Substitutions in a nanobody directed at an LprI family lysozyme inhibitor

The target is a lysozyme inhibitor LprI family protein from Enterobacterales, possibly a single domain of it: MKKILVFLLVMSPAAYVSASECGDAMTQSAMNECVLKEYKASDKTLNQTYREVFKHTEGDQRKLLKAAQNAWIGYRDSDCKFQSYRSGEGAVRPMNMALCLKEKTIQRTTELKKMLDCPEGDVSCPI

The starting binder is a nanobody, numbered sequentially along its chain like the target: QVQLVESGGGLVQAGGSLRLSCAASGFTISGARMYWYRQAPGKEREWVAAISAGGTKTRYADSVKGRFTISRDNAKNTVYLQMNSLKPEDTAVYYCNVLKQERRHYYREYWGQGTQVTVSA

Predicted complex (target, then binder):
Amino acid sequence: MKKILVFLLVMSPAAYVSASECGDAMTQSAMNECVLKEYKASDKTLNQTYREVFKHTEGDQRKLLKAAQNAWIGYRDSDCKFQSYRSGEGAVRPMNMALCLKEKTIQRTTELKKMLDCPEGDVSCPI
Amino acid sequence: QVQLVESGGGLVQAGGSLRLSCAASGFTISGARMYWYRQAPGKEREWVAAISAGGTKTRYADSVKGRFTISRDNAKNTVYLQMNSLKPEDTAVYYCNVLKQERRHYYREYWGQGTQVTVSA
């Protein structure tokens, strides 16, 4: 059984599409915590956006959406492990991993949101 | 090549003062968080102080609050640690550290060679 998201209650300014709030983190551990929090917020937003797209699908199209999302999750996780591999052993590796995960997650959310903004009757849109 | 070179260590009597310098080369310290760490003989390296990229926010370990001051001079590409009211337990090798952004969403950590501070009773 695969779960897209572990539920995390995060009090964040997710209503703002803004630059990273981690600029004032003063220690490596505070930076790591802050970046992880930002990734988890982005993952929550992705899952919410995916559910909205999912509602606009049915039948075989819904199966294709689910398959595409599952494949994308596998890509995200594997590629970010690859990208952070040479960070060495220590606190910098999980930070670089979380930054990679966040960037990819935001990009995918943007792709999914574009599907929701399609005008009615636009046959070039998937939904 | 990124280098951090500490200087200003030495032997000082308890109650005395020292100012450590960390000269950076191979990158510009403006926009980077800078740190001081220390390692006493037989102990693990411990965090001492941090200064924000903008230079207006500082943080200190409880053991040094009120005695140590971190500062930066971006024009000289140098970070400082002013150490006052020194105690024998401040005896350690002091290291400068930077968390440098190499590219978007990727950081590397760089360390200096360290400078010895010895505080005699």
């Amino acid at each position: 059984m695969k779960k897209i998201l572990v539920f995390l209650l995060v009090m964040s300014p997710a209503a703002y599409v803004s630059a990273s709030e981690c600029g004032d983190a003063m220690t490596q551990s505070a930076m790591n915590e802050c970046v992880l929090k930002e990734y988890k917020a982005s993952d929550k937003t992705l899952n919410q956006t995916y559910r909205e797209v999912f509602k606009h699908t049915e039948g075989d199209q819904r199966k294709l959406l689910k398959a595409a999302q599952n494949a994308w999750i596998g890509y995200r996780d594997s590629d970010c492990k690859f990208q952070s591999y040479r960070s060495g052993e220590g606190a910098v590796r999980p930070m670089n991993m979380a930054l990679c995960l966040k960037e990819k997650t935001i990009q995918r959310t943007t792709e999914l949101k574009k599907m929701l903004d399609c005008p009615e009757g636009d046959v070039s849109c998937p939904i | 090549q990124v280098q951090l070179v500490e200087s200003g260590g030495g032997l000082v009597q308890a109650g005395g003062s020292l100012r450590l310098s960390c000269a950076a080369s191979g990158f510009t310290i403006s926009g980077a968080r800078m740190y001081w760490y220390r390692q006493a003989p037989g102990k693990e390296r411990e965090w001492v102080a941090a200064i924000s990229a903008g230079g207006t926010k500082t943080r200190y370990a409880d053991s040094v609050k009120g005695r140590f001051t971190i500062s930066r001079d971006n024009a000289k590409n140098t970070v400082y640690l002013q150490m006052n009211s020194l105690k024998p337990e401040d005896t350690a090798v002091y290291y400068c550290n930077v968390l440098k952004q190499e590219r978007r969403h990727y950081y590397r950590e760089y360390w200096g060679q360290g400078t010895q501070v010895t505080v005699s009773a």

Nothing here is measured in a laboratory: every structure and every effect is a computed prediction.

In the first round, the binder carries p.Arg33Tyr+p.Lys57Arg+p.His105Asn, and predicted target binding is enhanced. The starting design has no reliable pose, whereas this variant settles on the target. Tyr33 in CDR1 rests against target Met26, while Arg57 in CDR2 forms a salt bridge with target Asp24 and a hydrogen bond to the Gly23 backbone. In CDR3, Asn105 lies against target Leu99 and hydrogen-bonds to target Glu103. The substitutions share the credit, and the variant becomes the current lead.

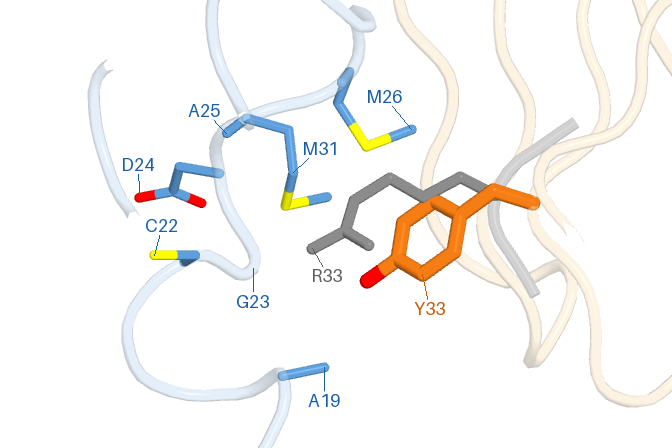
The p.Arg33Tyr substitution near target Gly23, Met26 and Met31, with the old side chain gray, the new one orange and target residues blue. The close-ups each come from a single predicted structure, whose polar contacts are dashed; only those that persist from model to model count as bonds in the text.

The second round's mutant, p.Ser52Ile+p.Leu99Met+p.Arg103Tyr+p.Tyr107Val, is predicted to be strongly affinity-reducing. No dependable pose remains. In the current lead, binder Ser52 only grazes target Met26, but the CDR3 positions do more: Leu99 covers target Val92 and Met95, Arg103 hydrogen-bonds to target Gln83, and Tyr107 lies on target Met95 and Leu99. Disturbing these together plausibly undoes the CDR3 grip.

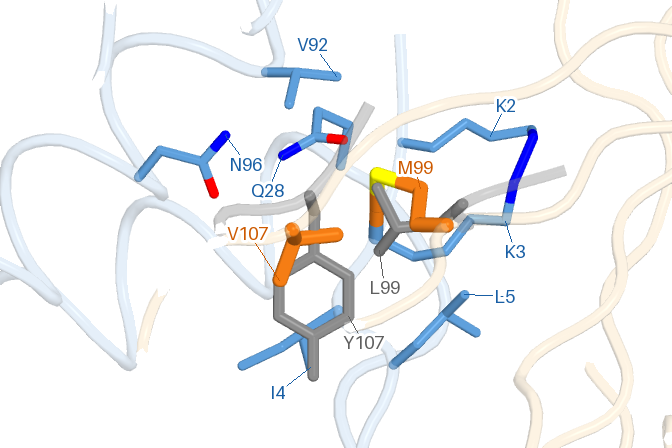
The p.Leu99Met and p.Tyr107Val substitutions with target Gln28, Val92 and Asn96.

Under p.Glu102Val, in the third round, predicted affinity holds steady. Neither side chain at this CDR3 position keeps a contact with the target, which probably explains the indifference to charge. Elsewhere, binder Arg108 gains a hydrogen bond to the target's Arg86 backbone and Tyr33 slips off target Met26. The current lead is unchanged.

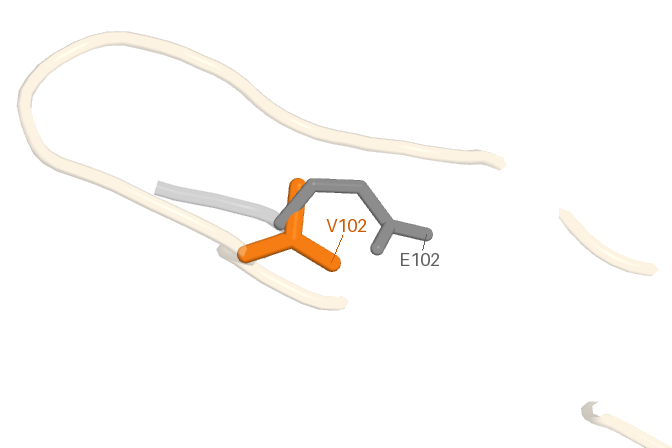
The p.Glu102Val substitution, with no target residue near enough to draw.

The fourth round flags p.Ser52Trp+p.Tyr106Ile+p.Glu109Trp as a possible affinity loss, and the model no longer places the binder with confidence. In the current lead, Tyr106 of CDR3 hydrogen-bonds to target Ser87 and leans on Asn96, while binder Glu109 touches target Val92. Isoleucine has no polar group to offer, and either tryptophan might crowd the interface, but the effects cannot be separated. The variant is dropped.

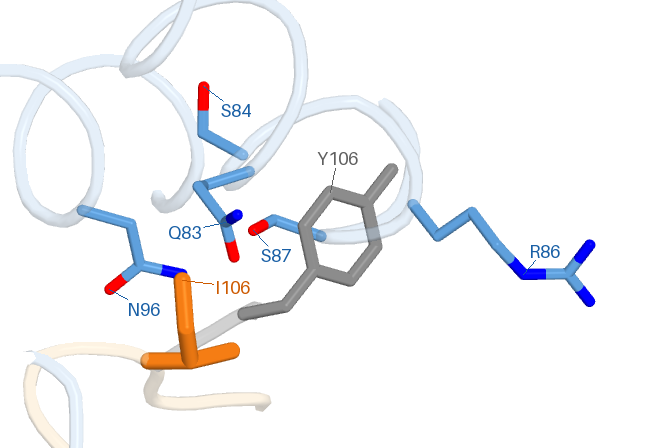
The p.Tyr106Ile substitution with target Ser84, Ser87 and Asn96.

For the p.Ser52Phe variant of the fifth round, the predicted verdict is an equivalent binder. Where serine brushes target Met26, the new CDR2 ring settles against target Gly23 and Asp24, and binder Tyr33 shifts from target Met26 to Gly23. Bulk at position 52 is thus tolerated without evident benefit, so size there is unlikely to explain the earlier losses by itself. Serine stays.

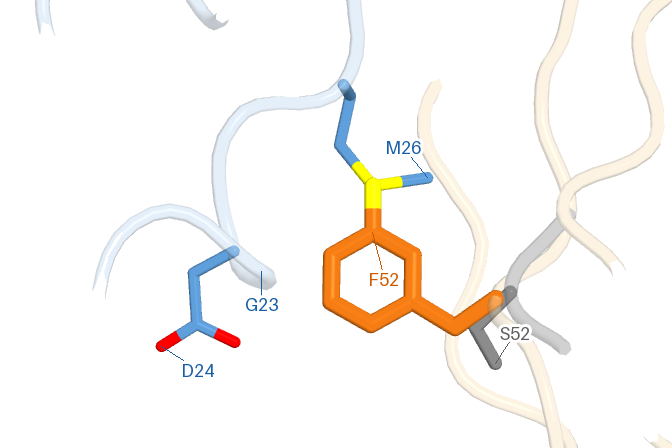
The p.Ser52Phe substitution with target Gly23, Asp24 and Met26.

In the sixth round, with p.Ser52Leu+p.Arg57Leu+p.Arg59Thr+p.Arg103Asn, predicted binding is greatly diminished and the pose becomes indeterminate. The current lead pairs both Arg57 and Arg59 of CDR2 with target Asp24, and reaches target Gln83 through Arg103. Shorter, uncharged replacements cannot form those salt bridges, a likely contributor to the loss, though none is tested alone. The variant is set aside.

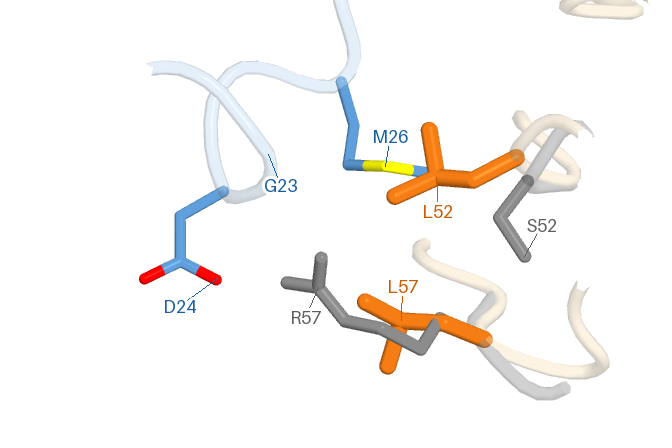
The p.Arg57Leu and p.Ser52Leu substitutions, laid onto the earlier design's pose, with target Gly23, Asp24 and Met26.

The seventh round's mutant, p.Ser52Asn+p.Thr56Asp+p.Glu109Ser, is classed as affinity-enhancing in the prediction. Asn52 sits more fully against target Met26 than serine does, and binder Tyr35 gains a hydrogen bond to the Met26 backbone. Position 56 in CDR2 stays clear of the target, Ser109 loosens the contact with target Val92, and binder Tyr106 loses a hydrogen bond to target Ser87. A closer fit around Met26 may outweigh these losses. All three substitutions enter the current lead.

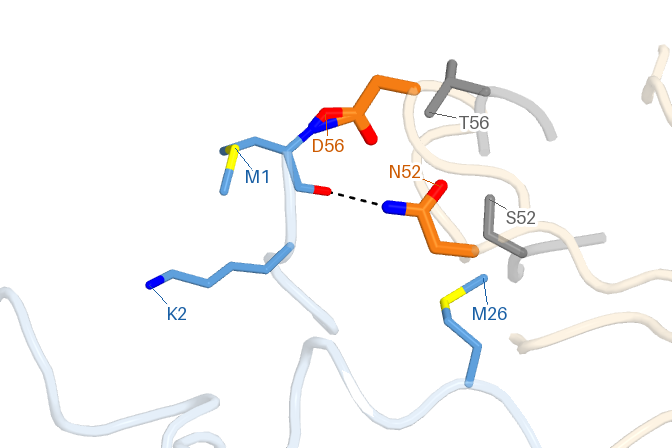
The p.Ser52Asn and p.Thr56Asp substitutions with target Met1, Lys2 and Met26.

Under p.Tyr106Asn, in the eighth round, predicted affinity goes down. The tyrosine lies against target Ser84 and Asn96 and hydrogen-bonds to the backbone of Arg86 and Ser87, whereas asparagine only skims target Gln83, Ser87 and Asn96. Polarity alone appears insufficient: the site seems to need a broad ring that holds a polar group at a distance. Tyr106 is retained.

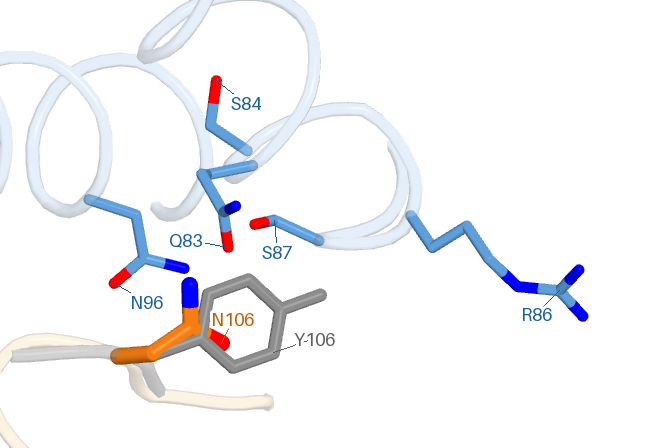
The p.Tyr106Asn substitution with target Ser84, Arg86, Ser87 and Asn96.

The ninth round flags p.Ala53Pro as a possible affinity gain. Neither residue makes a lasting contact with the target, so the contacts do not explain the result. Proline restricts backbone motion and might steady CDR2 beside Asn52, but that is conjecture. Pro53 joins the current lead.

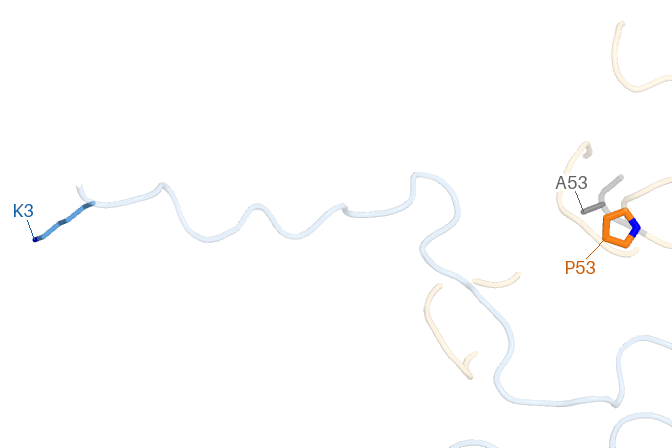
The p.Ala53Pro substitution with target Lys3.

For the p.Tyr33Asp variant of the tenth round, the predicted verdict is a severely impaired binder. Tyr33 hydrogen-bonds to the target's Gly23 backbone and lies on Met26 and Met31. Aspartate keeps none of this, and binder Tyr35 and Asn52 also lose their hold on target Met26. A short, charged side chain seems ill suited to these methionines, and the ring may support its neighbors too. Tyr33 stays.

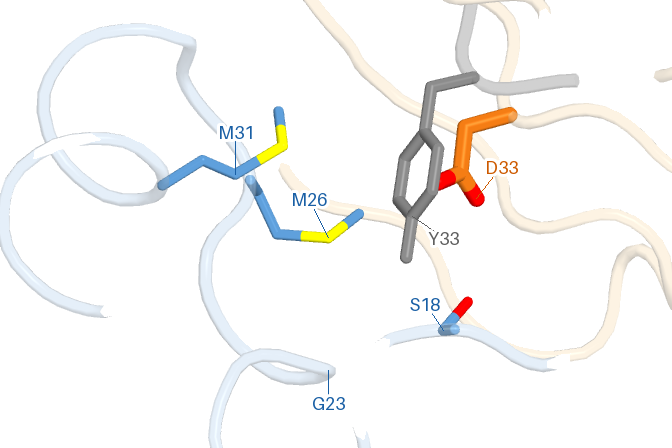
The p.Tyr33Asp substitution with target Gly23, Met26 and Met31.

In the eleventh round, with p.Tyr107Leu, predicted binding is sharply diminished. Leucine preserves the backbone hydrogen bond to target Asn96 and the contact with Met95, but no longer reaches target Leu99. Hydrophobicity is apparently not enough, and the longer, flatter tyrosine may be needed to span this stretch of helix. The current lead stands.

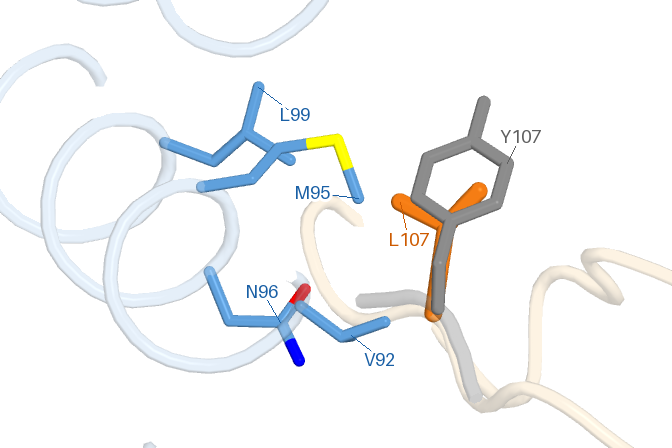
The p.Tyr107Leu substitution with target Met95, Asn96 and Leu99.

The twelfth round's mutant, p.Ile51Leu+p.Tyr107Val+p.Arg108Lys, is predicted to be strongly affinity-reducing. Position 51 in CDR2 grazes target Met26 either way. Val107 keeps only the backbone bond to target Asn96, and Lys108 trades a hydrogen bond to the target's Arg86 backbone for a faint touch on Val92. Binder Leu99 shifts from target Met95 toward Gln28, and Tyr33 leaves target Met26. Given the preceding round, the missing ring at 107 is the likeliest cause. Nothing is carried forward.

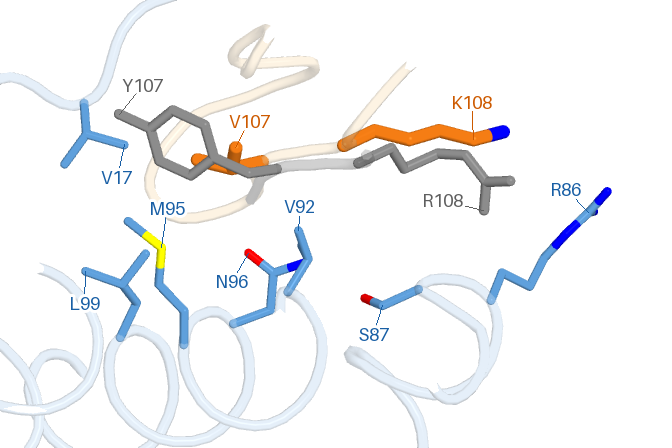
The p.Tyr107Val and p.Arg108Lys substitutions with target Arg86, Val92, Met95 and Leu99.

Under p.Tyr33Asn+p.Tyr35Phe+p.Leu99Pro+p.Arg103His, in the thirteenth round, predicted affinity falls steeply. In CDR1, Asn33 merely brushes the surface that tyrosine covers, and Phe35 rests on target Met26 and Thr27 but lacks the hydroxyl for a hydrogen bond. Binder Pro99 withdraws from target Met31, Val92 and Met95, and His103 does not reach target Gln83. Binder Ser109 moves closer to target Val92, evidently too little to compensate, and the variant is discarded.

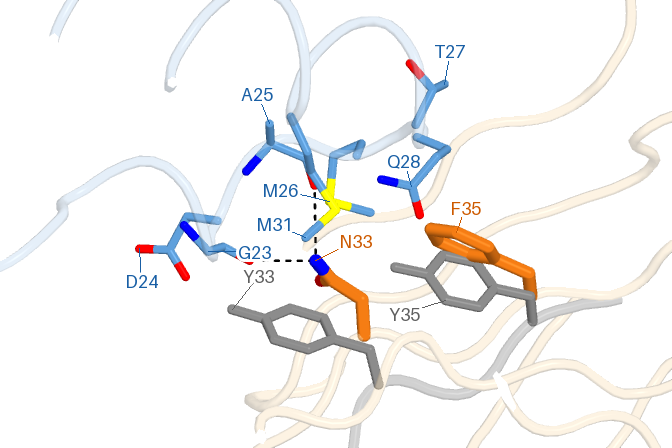
The p.Tyr35Phe and p.Tyr33Asn substitutions with target Gly23, Met26, Thr27 and Met31.

The fourteenth round flags p.Tyr33Phe+p.Tyr35Leu+p.Leu99Val+p.Asn105Arg as a possible large affinity loss. Phe33 retains target Met31 but not Met26 or the Gly23 hydrogen bond, and binder Leu35 and Val99 make only glancing contacts. Arg105 forms a salt bridge with target Glu103, while binder Arg103 loses target Gln83. The new charge pair seems unable to offset weaker packing and lost hydrogen bonds, although its own effect is unknown. The current lead is kept.

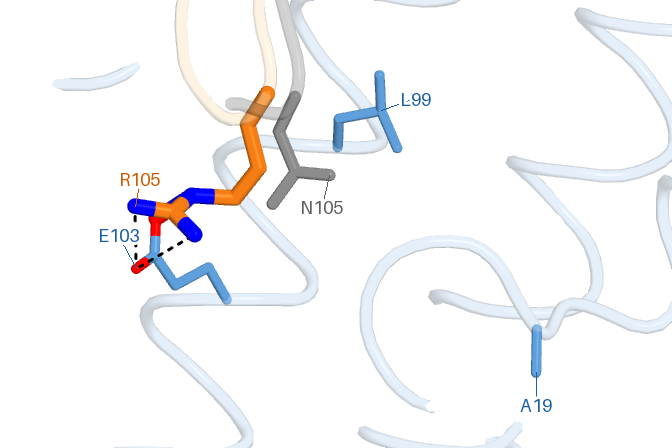
The p.Asn105Arg substitution with target Leu99 and Glu103.

For the p.Met34Leu+p.Gly54Ser+p.Glu102Val+p.Arg108Glu variant of the fifteenth round, the predicted verdict is an improved binder. None of the new residues, spread over all three CDRs, holds a target contact, and the bond from Arg108 to the target's Arg86 backbone disappears. Binder Tyr33, Tyr35 and Leu99 gain packing against target Gly23, Thr27 and Gln28, respectively. Meanwhile, binder Tyr33 and Ala50 leave target Met26, and Arg103 keeps only its backbone bond to target Gln83. These mixed shifts do not clearly explain the gain. The variant becomes the current lead.

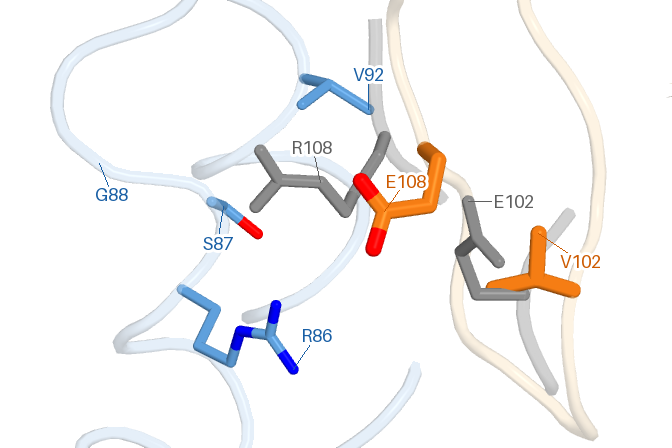
The p.Arg108Glu and p.Glu102Val substitutions with target Arg86, Ser87 and Val92.

In the sixteenth round, with p.Arg57Asn+p.Tyr106Lys+p.Ser109Phe, predicted binding is greatly diminished, and no trustworthy pose emerges. Asparagine cannot reproduce the salt bridge from Arg57 to target Asp24, flexible lysine replaces the ring beside target Ser87 and Asn96, and phenylalanine adds bulk where serine fits against target Val92. Any of these could contribute, and only position 106 has shown sensitivity on its own. None is adopted.

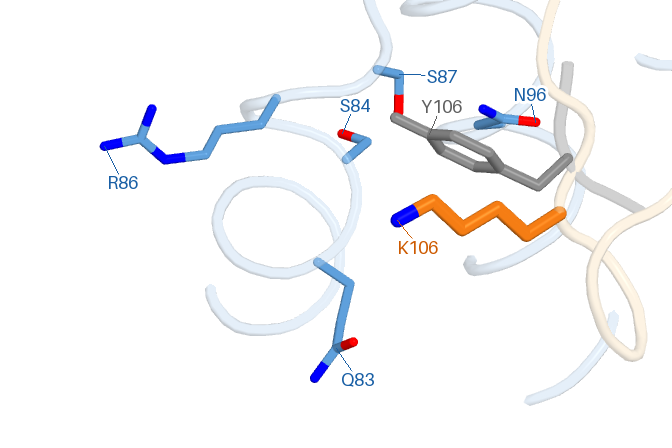
The p.Tyr106Lys substitution with target Ser84, Ser87 and Asn96.

The seventeenth round's mutant, p.Tyr35His+p.Leu99Thr+p.Tyr107Phe, is predicted to be strongly affinity-reducing. Phe107 reproduces the tyrosine's contacts with target Met95, Asn96 and Leu99. His35, however, loses the hydrogen bond and close packing at target Met26 and Thr27, and binder Thr99 scarcely meets target Gln28, Val92 and Met95. Binder Tyr33 also loses its packing on target Gly23. The contacts implicate positions 35 and 99, without proving phenylalanine harmless. The variant is not kept.

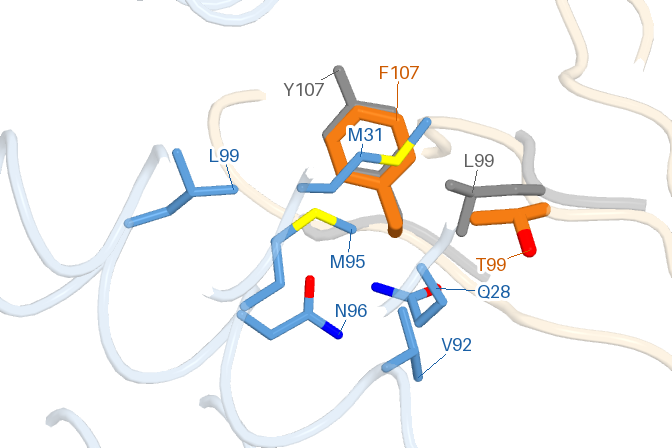
The p.Tyr107Phe and p.Leu99Thr substitutions with target Gln28, Val92, Met95 and Leu99.

The best design overall is the lead from the fifteenth round, which also carries the substitutions of the first, seventh and ninth. It has a confidently modelled interface and is predicted to bind far better than the start.

Its sequence is: QVQLVESGGGLVQAGGSLRLSCAASGFTISGAYLYWYRQAPGKEREWVAAINPSGDRTRYADSVKGRFTISRDNAKNTVYLQMNSLKPEDTAVYYCNVLKQVRRNYYESYWGQGTQVTVSA

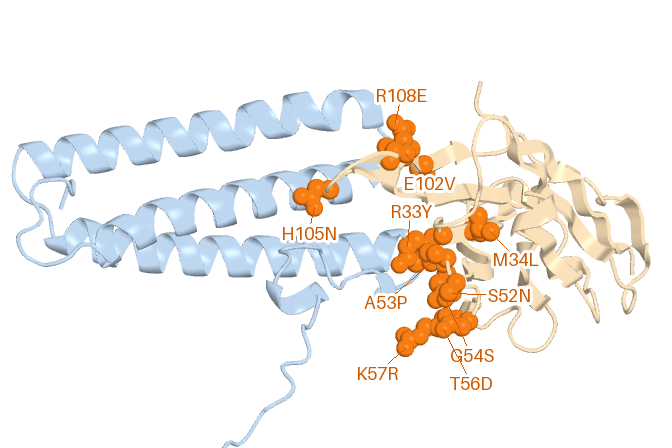
The final complex, with the target pale blue, the binder pale orange and side chains that differ from the start as orange spheres.

Around the target's Met26 and Thr27 loop and its flanking helices, the predictions favor tyrosines at binder positions 33 and 35, which combine packing with hydrogen bonds to the target backbone. Binder Asn52, Arg57 and Arg59 gather around target Met26, framework Trp47 meets target Thr27, and Arg57 supplies a positive partner for target Asp24. Proline is favored at binder position 53, despite making no contact.

Along the target's other helices, the predictions favor leucine at binder position 99 to cover target Gln28, Met31, Val92 and Met95, and tyrosines at 106 and 107, the former facing target Ser87 and Asn96 and the latter Met95 and Leu99. Polar side chains complete the site, with binder Arg103 at target Gln83 and binder Arg104 and Asn105 at target Glu103, while the small Ser109 fits against target Val92.

The changes most clearly disfavored are smaller, nonaromatic replacements for binder Tyr33, Tyr106 and Tyr107, each predicted to be costly alone. Replacing Tyr35, Leu99 or the arginines at 57, 59 and 103 also appears risky, though that evidence comes only from combined substitutions. Positions 52, 102 and 108 leave more room for variation.